# Designing a minibinder for a mycobacterial cysteine-tRNA ligase

The target was cysteine-tRNA ligase from Mycobacteriaceae, the enzyme that attaches cysteine to its tRNA. Its binding site combined hydrophobic helical surfaces, neighboring charged residues and a loop with accessible backbone groups.

Target sequence, possibly a single domain: MRPAELRYYLGSAHYRSMLEFSETAMQDAVKAYVGLEDFLHRVRTRVGAVCPGDPTPRFAEALDDDLSVPIALAEIHHVRAEGNRALDAGDHDGALRSASAIRAMMGILGCDPLDQRWESRDETSAALAAVDVLVQAELQNREKAREQRNWALADEIRGRLKRAGIEVTDTADGPQWSLLGGDTK

Starting binder, 66 residues: QLSKKERTRLKLKLFLKYQDPVEDAFEKLKEEFNGDVDSEEFADEFMRIIQIEYRRFQRDLAKIRN

Modelled complex:
Amino acid sequence: MRPAELRYYLGSAHYRSMLEFSETAMQDAVKAYVGLEDFLHRVRTRVGAVCPGDPTPRFAEALDDDLSVPIALAEIHHVRAEGNRALDAGDHDGALRSASAIRAMMGILGCDPLDQRWESRDETSAALAAVDVLVQAELQNREKAREQRNWALADEIRGRLKRAGIEVTDTADGPQWSLLGGDTK
Amino acid sequence: QLSKKERTRLKLKLFLKYQDPVEDAFEKLKEEFNGDVDSEEFADEFMRIIQIEYRRFQRDLAKIRN
């Protein structure tokens, strides 16, 4: 479960009611959230950048009625259905209006699927995993070079990593790497 | 007396603020279980934490008079 999906789930019941604490309820919330995310990606693929617009009047009315988040979510999904129909009909302006409204409404609830806070977090984790695989391969080549007393190659490997923004530290447990200027992981 | 719009803004602020400790608890619990979020033990403990934070949130919202 991603952070944005968890935040969506927390709005699935009215605050005066009991929130259903079950794996099924959480899975249903994830499915609903992914449906919104998929719609926004469809629109972005067809028409380009989707900026947040304004919430619908019905969404605002739902929140003004004692913070009825479940009714506000129902309106969001109604707008998604309109947007999907617009895409199917080739009405790109209608689809963009729906997508922009959904971004605004989901943002008000703290879980806009296209908020950069989610993409940066997920993308950074995947990028670091890919970098680690590549850096470990270079560190193995550096170790082989040192074993063969090819000090020039070992220094070249370290230099390439440093030019890429990767610092190598030799420790008692072997070489370690970090990003230059990065915070502690 | 606060207007309806002002009450909505305050309730929404509390709703958004409530999400943070629940997310923090999820991440801490995930570390304790070494990333094994699919276990029945993880689900039971996380749901217990959600119930605690949700009741706290409900109490805070009840203080905002309609």
């Amino acid at each position: 479960m991603r952070p944005a999906e968890l935040r969506y789930y927390l709005g699935s019941a009215h605050y005066r009611s009991m929130l259903e604490f079950s794996e099924t309820a959480m899975q249903d919330a994830v499915k609903a959230y992914v449906g919104l995310e998929d719609f926004l990606h469809r629109v972005r693929t067809r028409v380009g950048a989707v900026c947040p617009g304004d919430p619908t009047p019905r969404f605002a009315e739902a929140l003004d009625d004692d913070l009825s988040v479940p009714i506000a979510l129902a309106e969001i999904h109604h707008v998604r259905a309109e947007g999907n129909r617009a895409l199917d009909a080739g009405d790109h302006d209608g689809a963009l209006r729906s997508a922009s409204a959904i971004r605004a409404m989901m943002g008000i609830l703290g879980c806009d699927p296209l908020d950069q806070r989610w993409e940066s977090r997920d993308e950074t984790s995947a990028a670091l995993a890919a970098v680690d695989v590549l850096v470990q391969a270079e560190l193995q080549n550096r170790e082989k070079a040192r074993e063969q007393r090819n000090w020039a190659l070992a220094d070249e490997i370290r230099g390439r990593l440093k030019r890429a923004g990767i610092e190598v530290t030799d420790t008692a447990d072997g070489p370690q790497w970090s990003l230059l200027g990065g915070d502690t992981k | 007396q606060l207007s309806k719009k002002e009450r909505t803004r305050l309730k929404l602020k509390l709703f958004l603020k409530y999400q943070d400790p629940v997310e923090d608890a999820f991440e801490k619990l995930k570390e304790e279980f070494n990333g094994d979020v699919d276990s029945e033990e993880f689900a039971d403990e996380f749901m217990r934490i959600i119930q605690i934070e949700y009741r706290r949130f409900q109490r805070d919202l009840a203080k905002i008079r309609n």

The binder's first helix ran from target Asp64 and Asp66, past target Leu67, Leu109 and Leu10, to target Arg7. Its second helix followed the target loop from His14 to Phe21. Below, residues belong to the binder unless assigned to the target.

All structures and effects on binding came from computation rather than experiment. Each variant was built from and compared with the baseline, the best design up to that point.

## The target loop and the Arg7 region

The first variant combined Leu16 to Ile, Phe46 to Val and Tyr54 to Ile, and its predicted affinity was lower. Ile16 still lay against target Leu109, but Val46 lost target Leu6. Tyr54 had hydrogen-bonded to the backbone of target His14 and Ser17, whereas Ile54 only grazed target Tyr15. The smaller side chains probably could not cover the surface that the rings had reached.

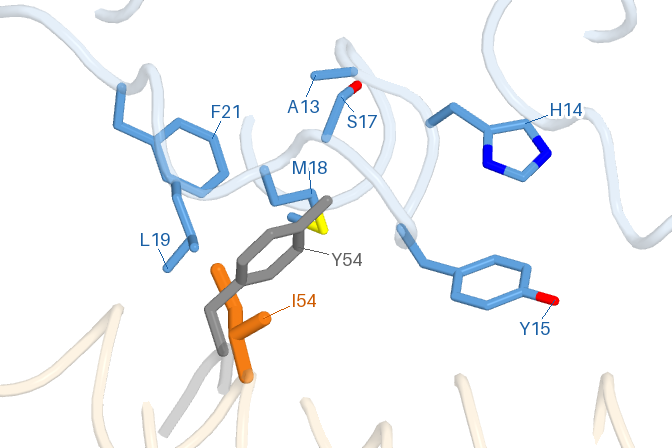
Tyr54 to Ile, with the old side chain gray, the new one orange, and target residues including His14, Tyr15 and Ser17 blue. In every panel, a dashed line is a polar contact in that particular model; the discussion ignores those that don't recur across predictions.

With Gln19 to Leu, Phe46 to Leu and Tyr54 to Phe, computed binding went down. Leu19 stayed against target Arg7 and Leu10 but could not reproduce glutamine's hydrogen bonds. Phe54, lacking a hydroxyl, gave up its bonds to the target loop, and Leu46 moved from target Leu6 to Phe21. The combined loss of polar contacts may have contributed.

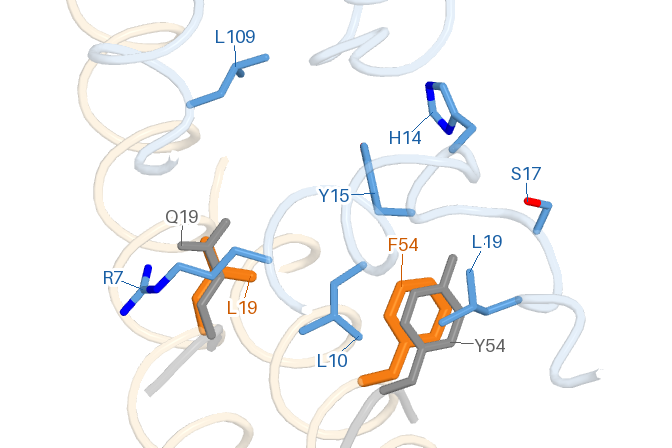
Tyr54 to Phe and Gln19 to Leu, with target Arg7, Leu10, Tyr15 and Ser17.

Tyr18 to Ser, Glu23 to Ser and Gln58 to Arg together ranked far lower. The short serines lost the ring's contact with target Leu10 and the salt bridges to target Arg7 and Arg121, both plausible costs. Arg58 bonded to the target backbone at Arg16 instead of Tyr15 and Ser17.

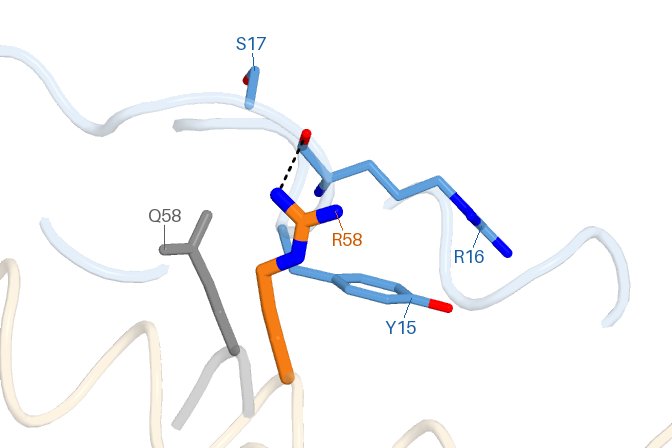
Gln58 to Arg beside target Tyr15, Arg16 and Ser17.

The combination of Leu16 to His, Gln51 to Arg and Tyr54 to Phe was predicted to be harmless, without displacing the baseline. Phe54 again lacked tyrosine's hydrogen bonds, but rested against target Tyr15, Met18 and Phe21. New backbone hydrogen bonds, from His16 to target Ile108 and from Arg51 to target Phe21, may have compensated.

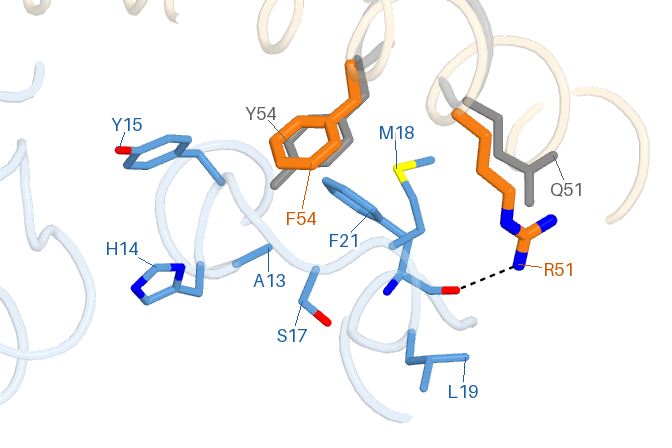
Tyr54 to Phe and Gln51 to Arg near target Tyr15, Met18 and Phe21.

## Along the first helix and its neighbors

Lys11 to Trp, Gln19 to Glu and Glu23 to Met were computed to be strongly unfavorable together. The binder could not be placed reliably, so its new contacts were unknown. Removing the charges that had paired Lys11 with target Asp66 and Glu23 with target Arg7 was one possible cause.

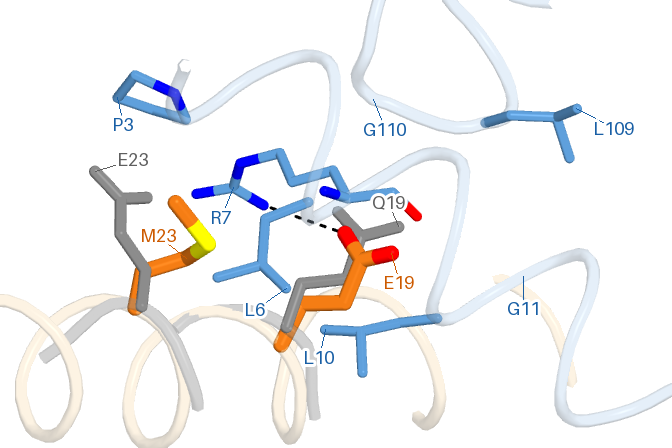
Gln19 to Glu and Glu23 to Met, with target Pro3, Arg7 and Leu10.

After Lys5 to Ile, Leu16 to Met and Asn66 to Arg, predicted affinity was lower. Met16 touched target Gly110 in place of Leu109, and Gln19 lost its bond to the backbone of target Leu109. Ile5 and Arg66 made little or no contact. These small shifts offered no clear explanation.

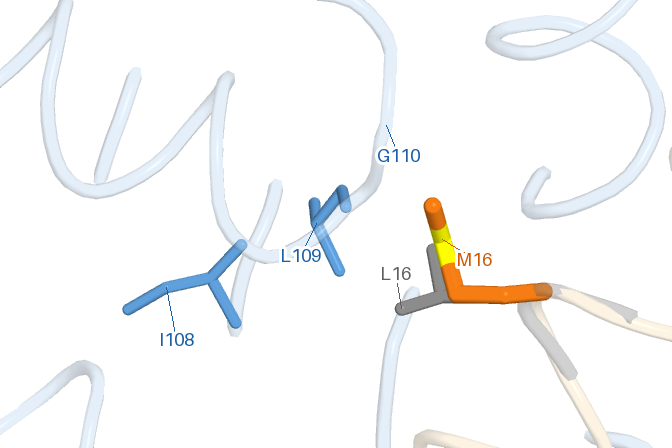
Leu16 to Met beside target Ile108, Leu109 and Gly110.

Lys5 to Arg, Thr8 to Asp and Phe15 to Asn sent computed binding sharply down, leaving the binder's position uncertain. Thr8 had hydrogen-bonded to target Asp64, which an aspartate might repel. Phe15 had covered target Gly11, Val69 and Leu109, a nonpolar patch probably ill suited to a small, polar asparagine.

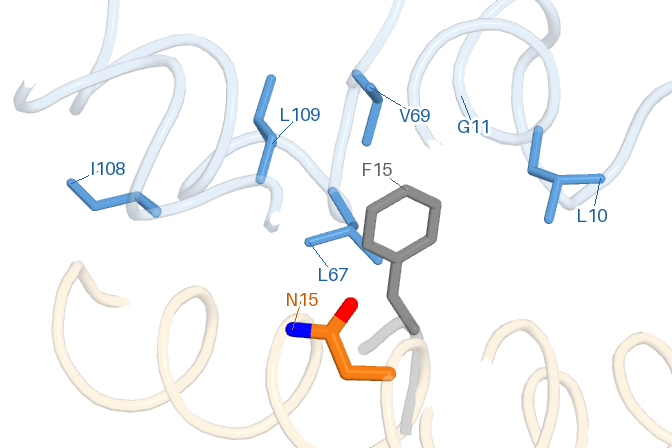
Phe15 to Asn, overlaid on the baseline pose, with target Gly11, Val69 and Leu109.

A variant carrying Lys4 to Glu, Tyr18 to Arg and Gln51 to Glu ranked far lower and yielded no dependable binding geometry. Judging from the old contacts, Glu4 may have brought negative charge toward target Asp64, while Arg18 put a charge where a ring had met hydrophobic target Leu10.

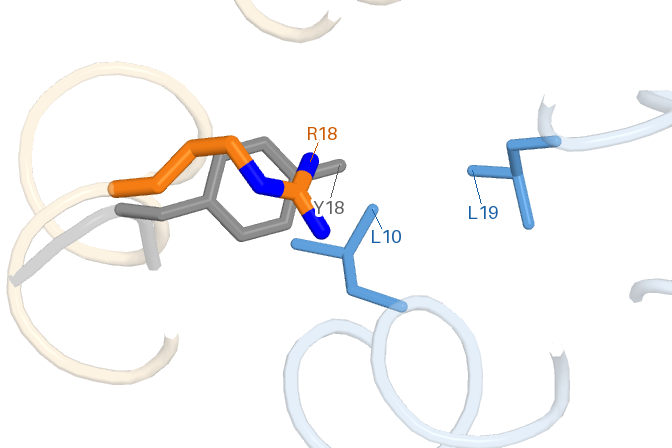
Tyr18 to Arg, with target Leu10 and Leu19.

Tyr18 to Trp, Asp20 to Glu and Met47 to Leu left predicted affinity about the same and were not retained. Trp18 kept contact with target Leu10, and Leu47 with target Phe21, consistent with their similar chemistry. The longer Glu20 lost the salt bridge to target Arg7, while Phe15 and Ile50 gained hydrophobic contacts, so gains and losses may have balanced.

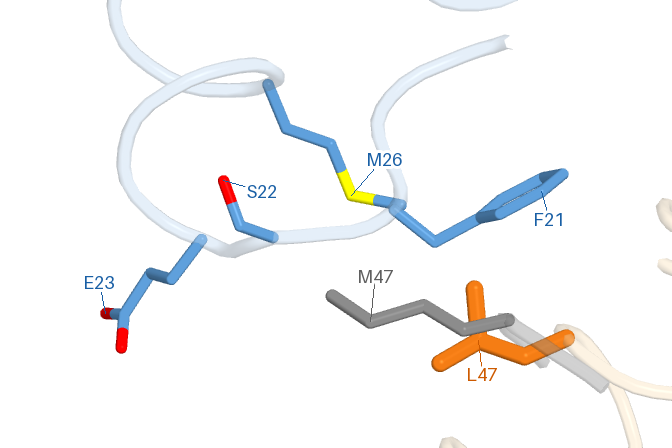
Met47 to Leu near target Phe21 and Met26.

Together, Leu12 to Trp, Phe15 to Glu and Asp20 to Val were predicted to be very harmful. No trustworthy arrangement of the complex emerged. Trp12 may have crowded target Leu67 and Ile108, Glu15 would have faced a nonpolar patch with a charge, and Val20 could not form a salt bridge with target Arg7.

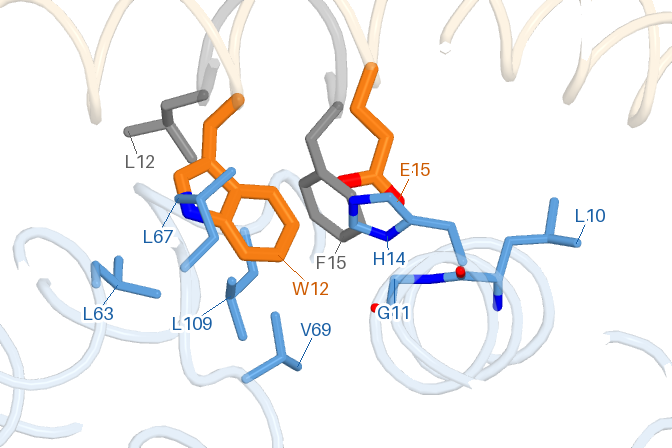
Leu12 to Trp and Phe15 to Glu, with target Leu67, Val69 and Leu109.

For Lys5 to Ile, Lys11 to Arg and Glu23 to Val, computed binding went down. Arg11 preserved the charge but only brushed target Asp66 and Leu67. Val23 lay against target Pro3, Leu6 and Arg7, suggesting that nonpolar contact did not make up for the salt bridges lost at positions 11 and 23.

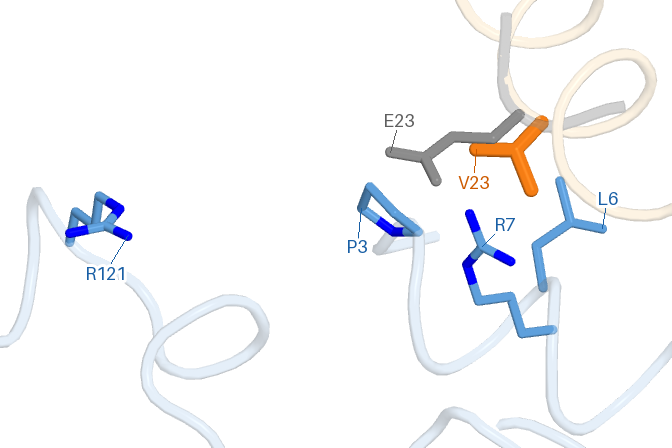
Glu23 to Val, with target Pro3, Leu6, Arg7 and Arg121.

## The surfaces around target Leu10 and Tyr15

Tyr18 to Leu, Ile50 to Leu and Leu61 to Trp ranked lower as a set. Leu50 kept target Phe21, and Trp61 added a hydrogen bond to target Tyr15 and contact with target Leu67. However, both Leu18 and Gln19 lost their hold on target Leu10, which may have outweighed those additions.

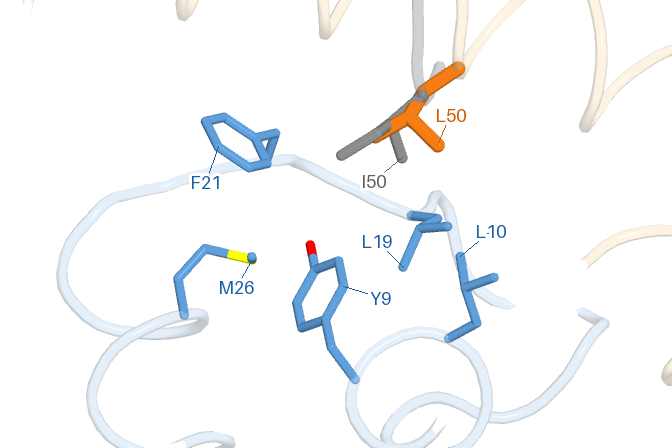
Ile50 to Leu among target Leu10, Leu19 and Phe21.

With Tyr18 to Trp, Ala43 to Ile and Arg65 to Pro, predicted affinity was far higher, and all three substitutions entered the baseline. Trp18 rested on target Leu10, now joined by Ile50. Phe15 reached target Leu67 and Asn66 hydrogen-bonded to target Arg16, although Gln19 lost its hydrogen bonds. Neither Ile43 nor Pro65 consistently touched the target, but they might have altered the binder's shape or flexibility. Trp18 had also appeared in a neutral variant, so it could not take the credit alone, and the contacts did not fully explain so large a gain.

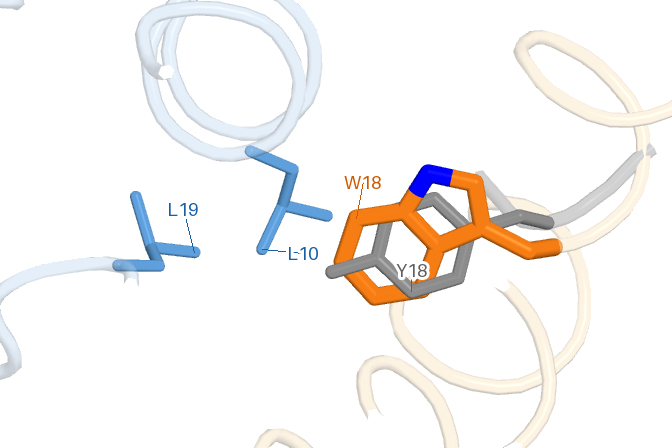
Tyr18 to Trp beside target Leu10 and Leu19.

On this baseline, Lys11 to Arg, Trp18 to Phe and Asn66 to Gln were computed to be unfavorable. Arg11 kept the salt bridge to target Asp66 but approached the positive target Arg16, while Gln66 lost the hydrogen bond to that same arginine. Either change could have contributed. The smaller Phe18 still touched target Leu10, though Ile50 no longer did.

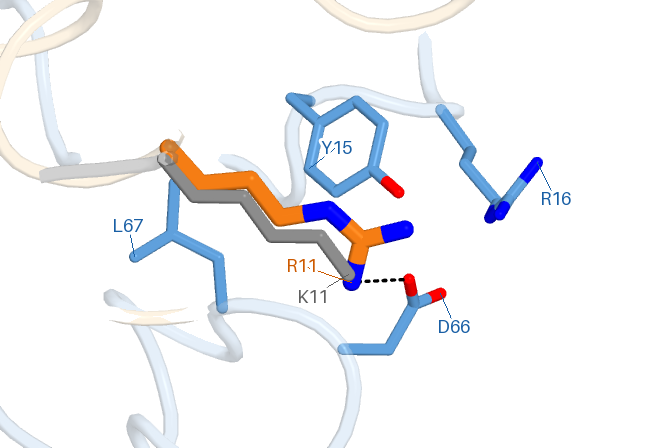
Lys11 to Arg near target Arg16, Asp66 and Leu67.

Val22 to Pro, Phe26 to Leu and Phe57 to Leu gave a much lower predicted affinity. None of the new side chains maintained contact with the target, whereas Val22 had met target Leu10 and Phe57 had met target Tyr15. Proline lacks the backbone hydrogen used in helical bonding, so placing it next to Pro21 may also have distorted the first helix.

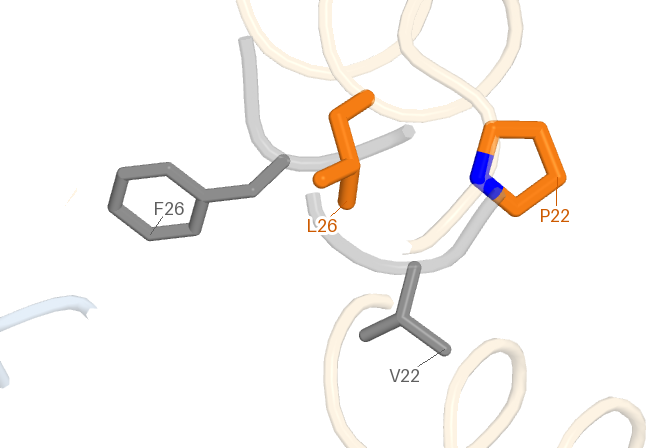
Val22 to Pro and Phe26 to Leu, with the old binder overlaid on the new pose and no target residue near enough to draw.

When Glu23 to Asp, Tyr54 to Phe and Gln58 to Met were combined, computed binding went down steeply. Asp23 retained the charge but lost the salt bridge to target Arg7, probably for lack of reach. Neither Phe54 nor Met58 hydrogen-bonded to the target loop's backbone, so both helices lost polar anchors at once.

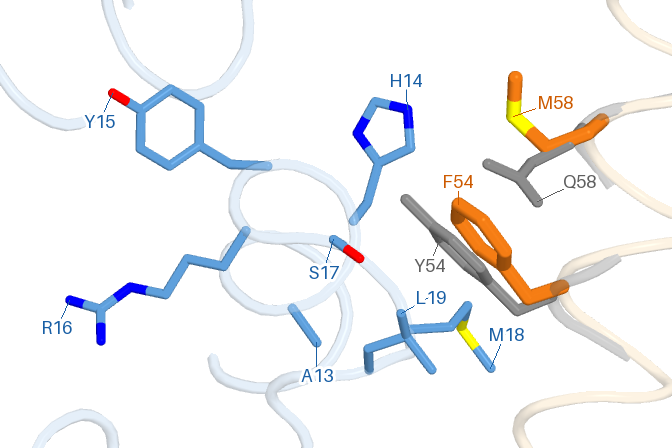
Tyr54 to Phe and Gln58 to Met along target His14, Tyr15, Ser17 and Met18.

## Target backbone at Ile108 and along the loop

Leu16 to His, Pro21 to Ala and Ile49 to Val ranked higher and were carried into the baseline. His16 exchanged nonpolar contact with target Leu109 for a hydrogen bond to the backbone of target Ile108. Trp18 gained a backbone bond to target Leu10 and contact with target Leu19. Ala21 and Val49 made no lasting target contact, although replacing proline may have made the first helix more regular. His16 had formed the same bond in a neutral variant, so that bond alone did not establish the cause.

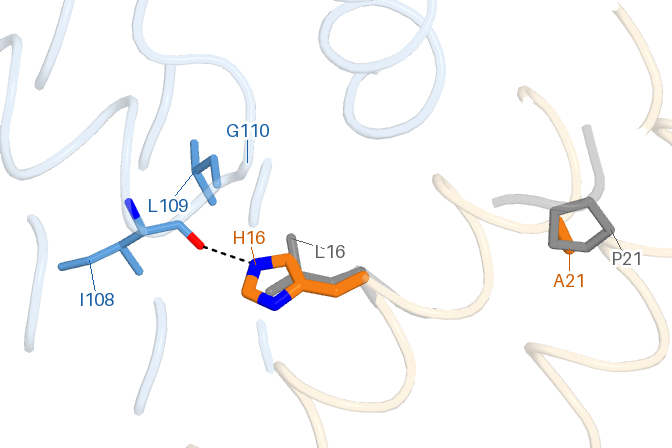
Leu16 to His and Pro21 to Ala, with target Ile108, Leu109 and Gly110.

Lys11 to Arg, Phe46 to Leu and Tyr54 to Phe left computed binding essentially unchanged, and the baseline stood. Arg11 still paired with target Asp66, despite lying near target Arg16, and Leu46 shifted from target Leu6 to Met26. Phe54 lost the backbone hydrogen bonds but touched target Tyr15 and Phe21, as in the earlier neutral variant containing it. That ring placement may have offset the missing hydroxyl.

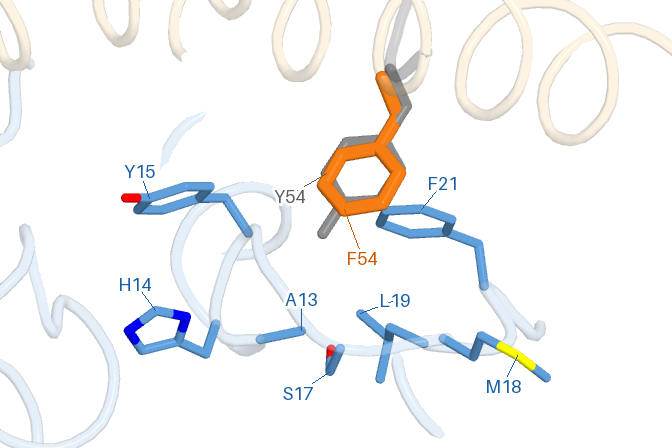
Tyr54 to Phe beside target His14, Tyr15, Ser17 and Phe21.

## The interface as a whole

The best design ranked far higher than the start and had a confidently predicted interface. It carried Leu16 to His, Tyr18 to Trp, Pro21 to Ala, Ala43 to Ile, Ile49 to Val and Arg65 to Pro.

Final sequence: QLSKKERTRLKLKLFHKWQDAVEDAFEKLKEEFNGDVDSEEFIDEFMRVIQIEYRRFQRDLAKIPN

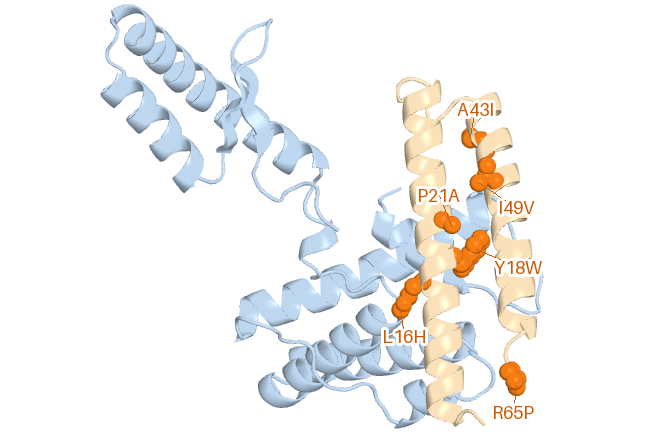
The final complex, with the target pale blue, the binder pale orange and side chains that differ from the start as orange spheres.

Because substitutions always came in groups, preferences at single positions remained inferences. On the first helix, the predictions favored a hydrophobic center: Leu12 against target Leu63, Leu67 and Ile108, Phe15 over target Gly11 and Leu109, and a large aromatic at position 18, together with Val22, against target Leu10. Complementary polar residues flanked it, with Thr8 and Lys11 facing target Asp64 and Asp66, and Gln19, Asp20 and Glu23 surrounding target Arg7. Histidine at position 16 could reach the target backbone.

On the second helix, the favored designs covered target Phe21 with nonpolar residues at 47 and 50, and target Tyr15 with Phe57 and Leu61. Tyr54 and Gln58 supplied hydrogen bonds to the loop backbone, with phenylalanine at 54 tolerated only in some combinations. Both improvements also included substitutions outside the contact surface.

The predictions argued against polar or charged replacements for Phe15, nonaromatic residues at 18, acidic residues facing target Asp64, shortening or neutralizing Glu23, and adding proline within the first helix.